# Designing a nanobody against proteasome assembly chaperone 3

The target is proteasome assembly chaperone 3 from Nitrososphaerota, or possibly one domain of it. The site is a mostly helical surface where nonpolar side chains lie among polar and charged ones.

Target sequence: MTDKLVDEILSLNDELFHLSILKYTNGYLVSVSEGKEPTLGSISLSLKQSNLVNTTIITPSLFSPMVPQLVSELASESSNGIGISSVYLTKDLKPDTVISIIETIKSHLKKL

Starting nanobody (VHH): EVQLVESGGGLVQAGGSLRLSCVASGIIKNMSAKAWYRQPPGNERDWVATIYKQDKDYADSVKGRFTVSRDNAKNTLYLQMNSLEPEDTATYYCWDIWELIWGQGTLVTVSS

Predicted structure:
Amino acid sequence: MTDKLVDEILSLNDELFHLSILKYTNGYLVSVSEGKEPTLGSISLSLKQSNLVNTTIITPSLFSPMVPQLVSELASESSNGIGISSVYLTKDLKPDTVISIIETIKSHLKKL
Amino acid sequence: EVQLVESGGGLVQAGGSLRLSCVASGIIKNMSAKAWYRQPPGNERDWVATIYKQDKDYADSVKGRFTVSRDNAKNTLYLQMNSLEPEDTATYYCWDIWELIWGQGTLVTVSS
Repeated sequence: MTDKLVDEILSLNDELFHLSILKYTNGYLVSVSEGKEPTLGSISLSLKQSNLVNTTIITPSLFSPMVPQLVSELASESSNGIGISSVYLTKDLKPDTVISIIETIKSHLKKL
Repeated sequence: EVQLVESGGGLVQAGGSLRLSCVASGIIKNMSAKAWYRQPPGNERDWVATIYKQDKDYADSVKGRFTVSRDNAKNTLYLQMNSLEPEDTATYYCWDIWELIWGQGTLVTVSS
């Protein structure tokens, strides 16, 4: 078994998030869930072709679509392939929390 | 490596207007997600506005007065600030959410 998995609890701005990253030969699946439990939420798909990343919302969010879209774009760019995100939120996040989530994901993707 | 340089700050009387610019240089991989923050003297940085693709979002304190926009051909992010008040006095920073980098800031001083 290769180290294809990130599975951790993040404590950001006094809130907990579950982060999961699965590595595939041609992409990443990244899950972010408010709370301790992995929960499916808004789903976006990104594909990198040449220098362009194209993003499609598969399951719309009740909240800002930026987080699921940006996460799938990071996954696509980092793998030079397919990025899939699932982001479960019960509210819009503060901008600093969004930045912290993105920083954490980017740090993990650099290592994988 | 991307660098951000803000400009357009200065001294302006209350009720006046300024347009801030943030020019991105270097190898630019993603122009989609940018933000403006401001740091009032002696205080923490506060979020002002975010632009992501065609979506724009603003802090409540600036809604209706500030407009964020982008010119991708010039790799430039703008902040149009109207109806300025003394409470808008701050150093304004451009933030690249993708690259996780800040500019050096441009000072805006609004006098009574």

All structures here are computed, and every outcome is a prediction drawn from them, not a measurement. Residues are numbered sequentially along each chain, not by an antibody scheme. Each mutant changes the binder and is compared with the current lead, the best design so far. CDR1, CDR2 and CDR3 are the binder's variable loops.

## 1. W to L at position 98

Q: In CDR3, W98 rests against target E73, L74 and E77, and its backbone hydrogen-bonds to target K106. What happens with leucine here?

A: The mutant comes out behind in the prediction. It has no reliable modelled placement, so its contacts are unknown. Leucine probably covers too little of the surface under the broad tryptophan ring.

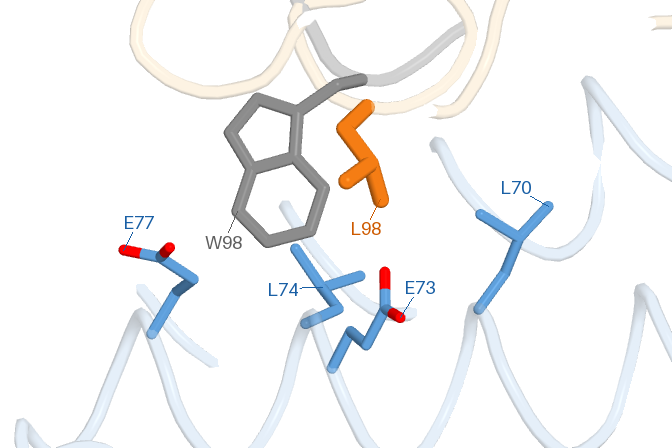
W to L at position 98, with the old side chain gray, the new one orange, and target L70, E73, L74 and E77 blue. Dashes in these pictures mark polar contacts in a single prediction; only those that persist from model to model count as bonds in the text.

## 2. Q to E at position 54

Q: Q54 in CDR2 has no consistent contact with the target. What does a negative charge do here?

A: Predicted binding is essentially unchanged, and the substitution is not kept. The glutamate finds no lasting partner either, which probably explains why.

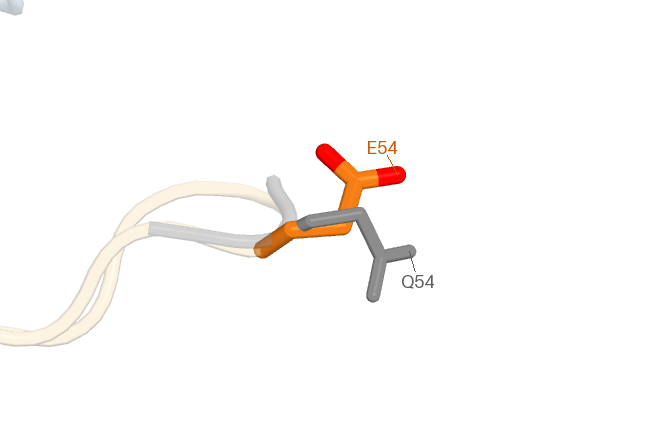
Q to E at position 54, with no target residue near enough to draw.

## 3. Y to F at position 52 and W to L at position 98

Q: Y52 in CDR2 touches target M66, Q69 and L70 and hydrogen-bonds to E73, while binder W98 covers target E73, L74 and E77. How does replacing both fare?

A: The pair is predicted to impair binding greatly, and no dependable complex emerges. The setback exceeds that of leucine alone, suggesting that losing the tyrosine hydroxyl is costly in this background.

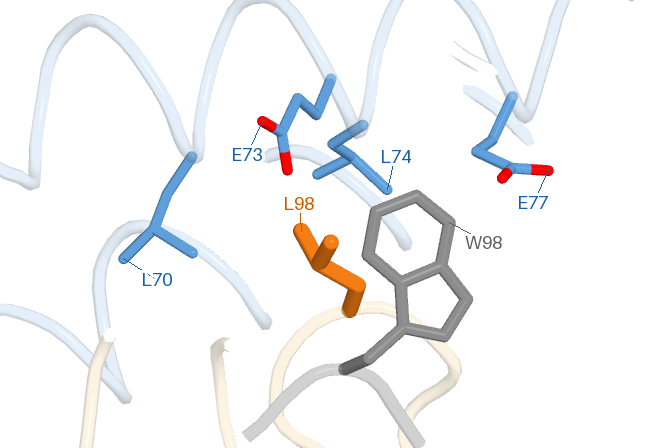
W to L at position 98, beside target L70, E73, L74 and E77.

## 4. K to Q at position 53

Q: K53 in CDR2 forms a salt bridge with target E73. What follows if it becomes neutral glutamine?

A: This mutant falls far behind in the prediction. Its position on the target is uncertain, but glutamine cannot form a salt bridge, so the charge pair likely helps anchor the binder.

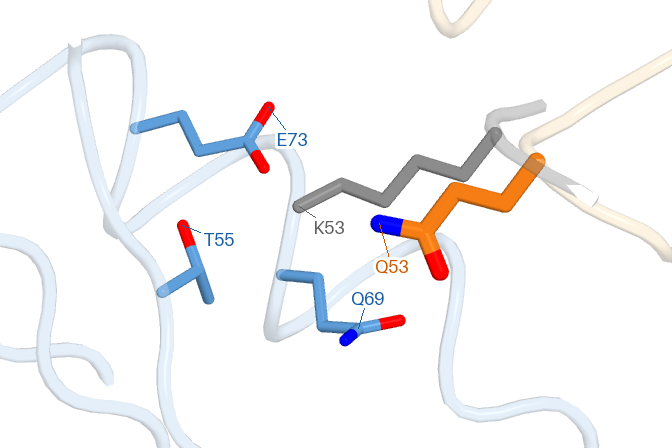
K to Q at position 53, near target T55, Q69 and E73.

## 5. W to F at position 95

Q: W95 in CDR3 leans on target I99. How does a smaller aromatic ring compare?

A: It is predicted to improve binding greatly, and the mutant becomes the current lead. F95 still meets target I99, so the contacts do not explain the gain. The smaller ring may simply fit more easily.

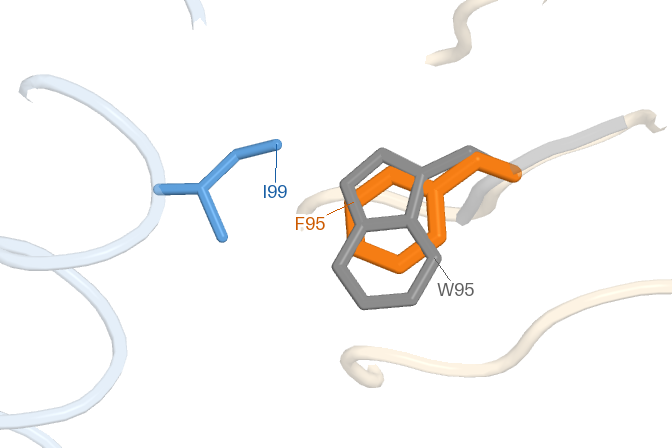
W to F at position 95, beside target I99.

## 6. Y to F at position 52 and I to Y at position 97

Q: Binder Y52 now touches target M66 and Q69 and hydrogen-bonds to E73. I97 in CDR3 only grazes target M66, L70 and I102. What do these substitutions do together?

A: The mutant comes out ahead in the prediction, and both substitutions join F95 in the current lead. F52 loses the hydrogen bond but stays against target M66 and Q69. Y97 lies against target M66, L70, V98 and I99, and binder W102 gains contact with I99. Fuller coverage of this nonpolar patch plausibly helps, though neither substitution can be credited alone.

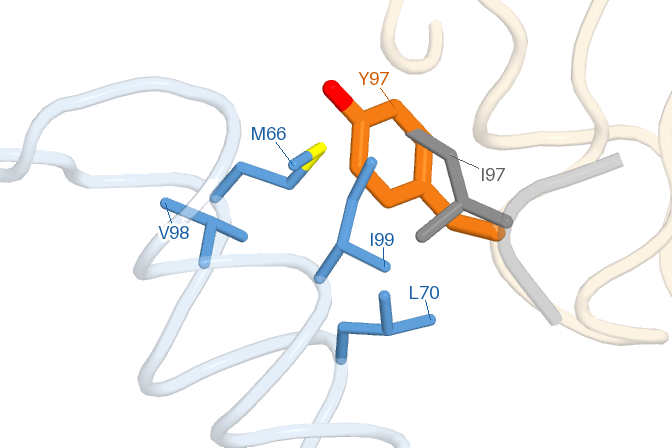
I to Y at position 97, among target M66, L70, V98 and I99.

## 7. Y to H at position 97

Q: Binder Y97 spans target M66, L70, V98 and I99. How does histidine do in its place?

A: The prediction puts it far behind. Of those contacts, only M66 remains. A smaller, more polar ring seems poorly matched to this hydrophobic patch.

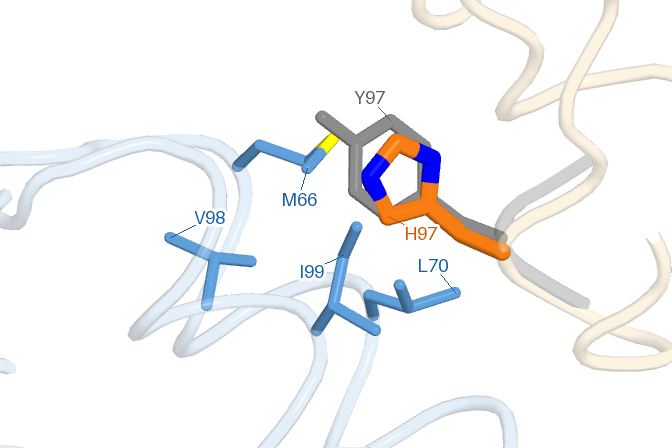
Y to H at position 97, with target M66, L70, V98 and I99.

## 8. E to Y at position 99 and L to D at position 100

Q: In CDR3, E99 brushes target K106, and L100 sits against target I102 and E103. What comes of changing both?

A: Together they are predicted to impair binding. The backbone of Y99 hydrogen-bonds to target K106, while D100 touches target E103 and K106 but leaves I102. Binder N30 also loses its hydrogen bond to target E73. Repulsion between the negative D100 and E103 is a plausible cause, although the substitutions are not tested separately.

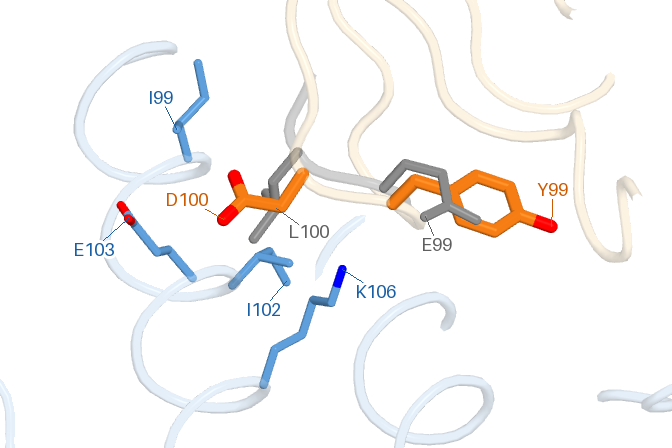
E to Y at position 99 and L to D at position 100, near target I99, I102, E103 and K106.

## 9. K to Y at position 29 and F to M at position 52

Q: K29 in CDR1 just reaches target E77, and binder F52 rests on target M66 and Q69. How do tyrosine and methionine compare?

A: They come out far behind in the prediction. The binder shifts, with Y29 meeting target K48, N51 and V53 and hydrogen-bonding to E77. Despite these and other new contacts, binder N30 and K53 lose their bonds to target E73, and K53 its bond to Q69. Those losses may outweigh the gains, but this mutant cannot show which substitution is responsible.

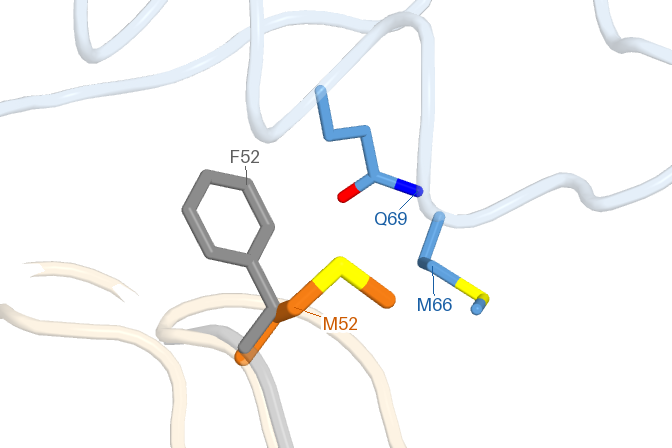
F to M at position 52, by target M66 and Q69, with the old binder overlaid on the new pose.

## 10. F to L at position 52

Q: The ring of binder F52 contacts target M66 and Q69. What is the effect of leucine, nonpolar but branched?

A: Predicted binding is greatly impaired. L52 keeps both partners and adds target E73, and some contacts form elsewhere. However, the hydrogen bonds from binder N30 to target E73 and binder K53 to target Q69 disappear, and binder Y97 leaves target V98. The flat ring may help seat the surrounding loops.

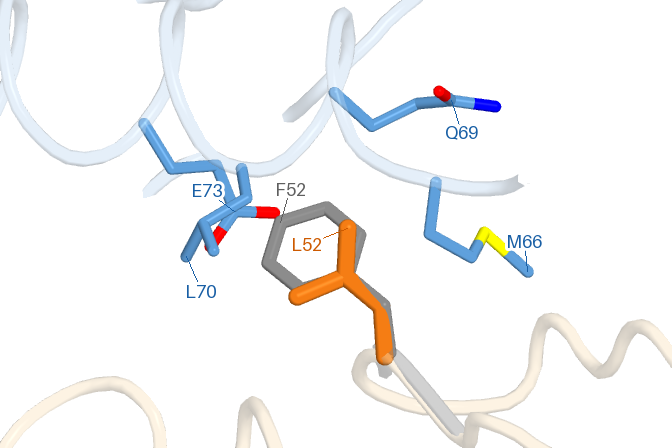
F to L at position 52, by target M66, Q69, L70 and E73, with the old binder overlaid on the new pose.

## 11. F to V at position 52

Q: What if compact valine replaces binder F52 against target M66 and Q69?

A: The mutant lands far behind in the prediction. V52 touches the same residues, but binder Y37 trades target I99 for P95, and binder N30 and K53 lose their hydrogen bonds. Valine is probably too small to preserve the wider fit.

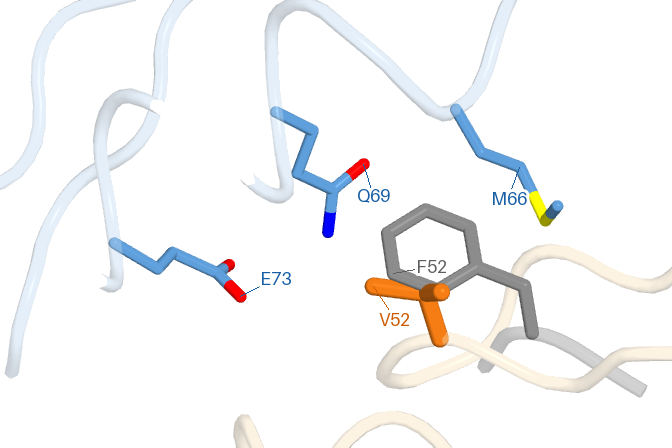
F to V at position 52, near target M66, Q69 and E73.

## 12. A to K at position 33

Q: A33 in CDR1 makes only glancing contact with target M66 and L70. What does a long, charged side chain do here?

A: It is predicted to impair binding severely. K33 hydrogen-bonds to target Q69 and touches L70, but the binder moves. Its framework residues Y37 and W47 leave target I99 and P95 for other partners, and its N30 loses target E73. There is probably too little room for lysine in the original arrangement.

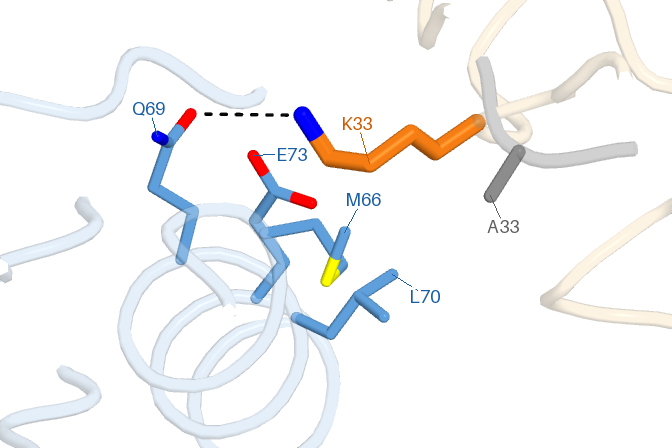
A to K at position 33, with target M66, Q69, L70 and E73.

## 13. F to K at position 95 and Y to V at position 97

Q: Binder F95 touches target I99, and binder Y97 covers target M66, L70, V98 and I99. How does this pair of substitutions fare?

A: It trails far behind in the prediction. K95 keeps target I99 and forms a salt bridge with E103. V97 reaches only target I99 and I102, and binder W102 loses I99. The new charge pair apparently cannot repay the lost nonpolar packing, though each substitution's share is unknown.

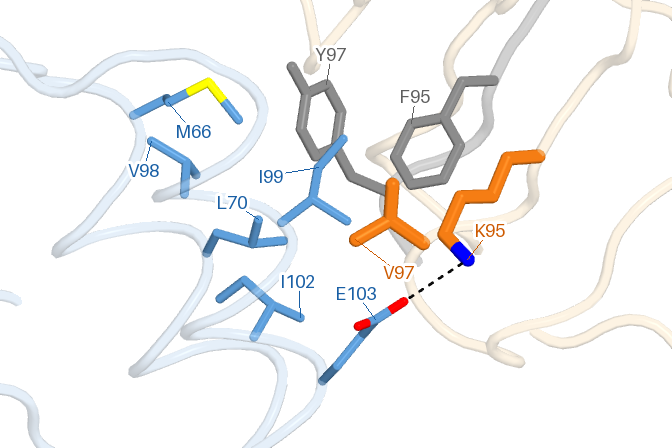
F to K at position 95 and Y to V at position 97, among target M66, L70, V98, I99, I102 and E103.

## 14. F to H at position 52 and Y to W at position 97

Q: Binder F52 meets target M66 and Q69, while binder Y97 meets target M66, L70, V98 and I99. What happens with different rings at both positions?

A: A large loss of binding is predicted. H52 hydrogen-bonds to target Q69 and E73 but leaves M66, and W97 misses target I99. Binder N30 and K53 lose their hydrogen bonds, so histidine may be displacing existing partners. Either substitution could be responsible.

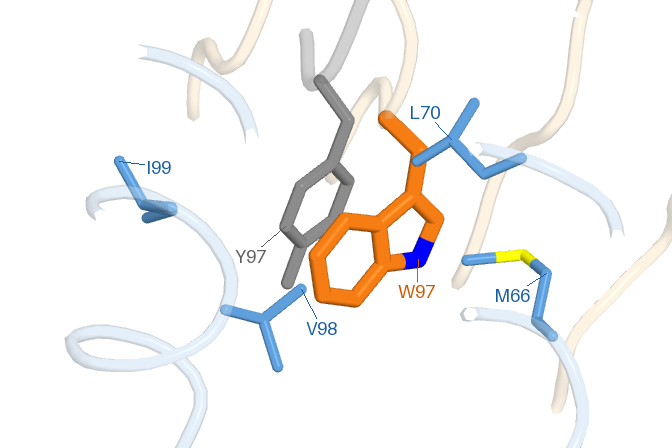
Y to W at position 97, beside target M66, L70, V98 and I99.

## 15. L to M at position 100

Q: Binder L100 lies against target I102 and E103. How does flexible methionine compare?

A: The two come out about level in the prediction, so leucine stays. M100 keeps both contacts and adds target I99, suggesting that either nonpolar chain suits this spot.

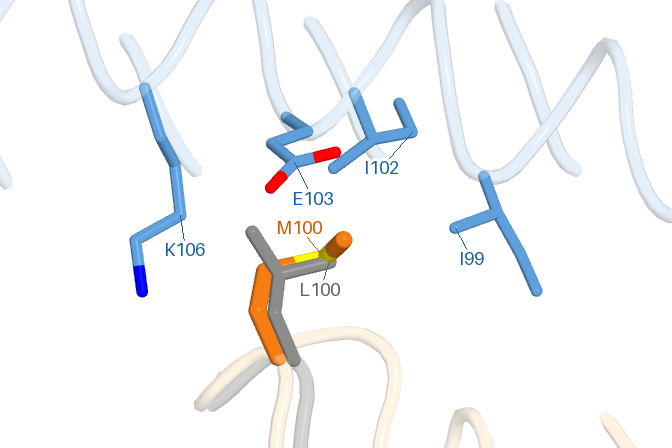
L to M at position 100, near target I99, I102, E103 and K106.

## 16. F to M at position 52

Q: Binder F52 sits on target M66 and Q69. What does methionine do with position 29 left unchanged?

A: It comes out far behind in the prediction. M52 holds the same partners, but binder Y37 loses target I99 and binder K53 loses its hydrogen bond to target Q69. As with leucine and valine, nonpolar character without the ring appears insufficient.

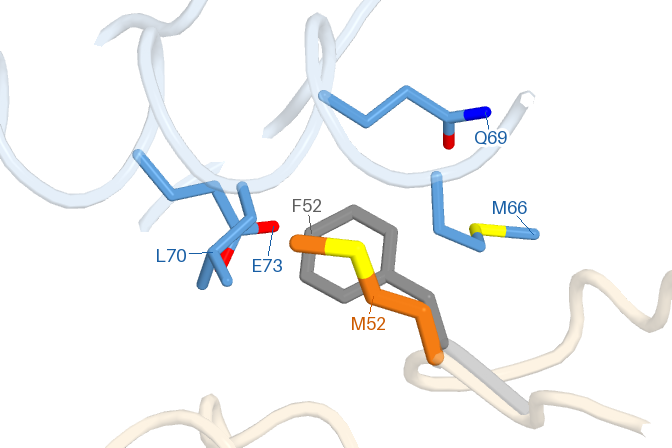
F to M at position 52, by target M66, Q69, L70 and E73, with the old binder overlaid on the new pose.

## What this target wants from a binder

The best design is mutant 6, far ahead of the start in the prediction. It carries Y to F at position 52, W to F at position 95 and I to Y at position 97.

Final sequence: EVQLVESGGGLVQAGGSLRLSCVASGIIKNMSAKAWYRQPPGNERDWVATIFKQDKDYADSVKGRFTVSRDNAKNTLYLQMNSLEPEDTATYYCFDYWELIWGQGTLVTVSS

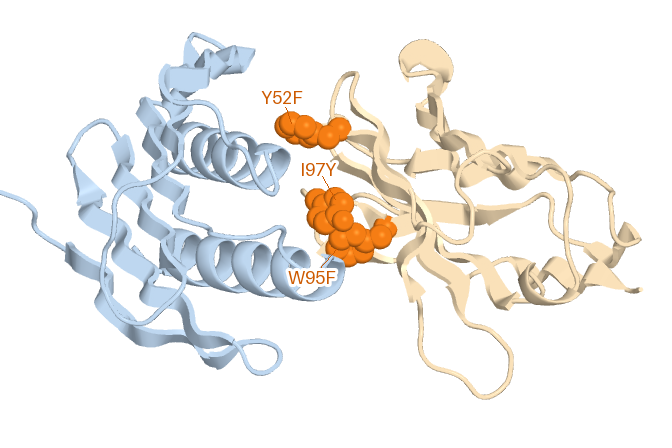
The whole final complex, with the target pale blue, the binder pale orange and side chains that differ from the start as orange spheres.

The predictions favor aromatic rings of particular sizes on the binder: F95 against target I99, Y97 across target M66, L70, V98 and I99, and W98 along target L70, E73, L74 and E77. At position 52, against target M66 and Q69, they strongly prefer phenylalanine to leucine, valine or methionine.

Around this core, they favor a positive K53 paired with target E73 and accept leucine or methionine at position 100. In the modelled complex, binder N30 and K53 hydrogen-bond to target E73 and Q69 respectively, while the binder's framework places Y37 and W102 on target I99 and W47 on target P95.

The predictions argue against lysine in place of the small A33, histidine at position 97, leucine at position 98 and, less certainly, a negative charge near target E103. A new hydrogen bond or salt bridge is no assurance of better predicted binding when existing contacts are lost along the way.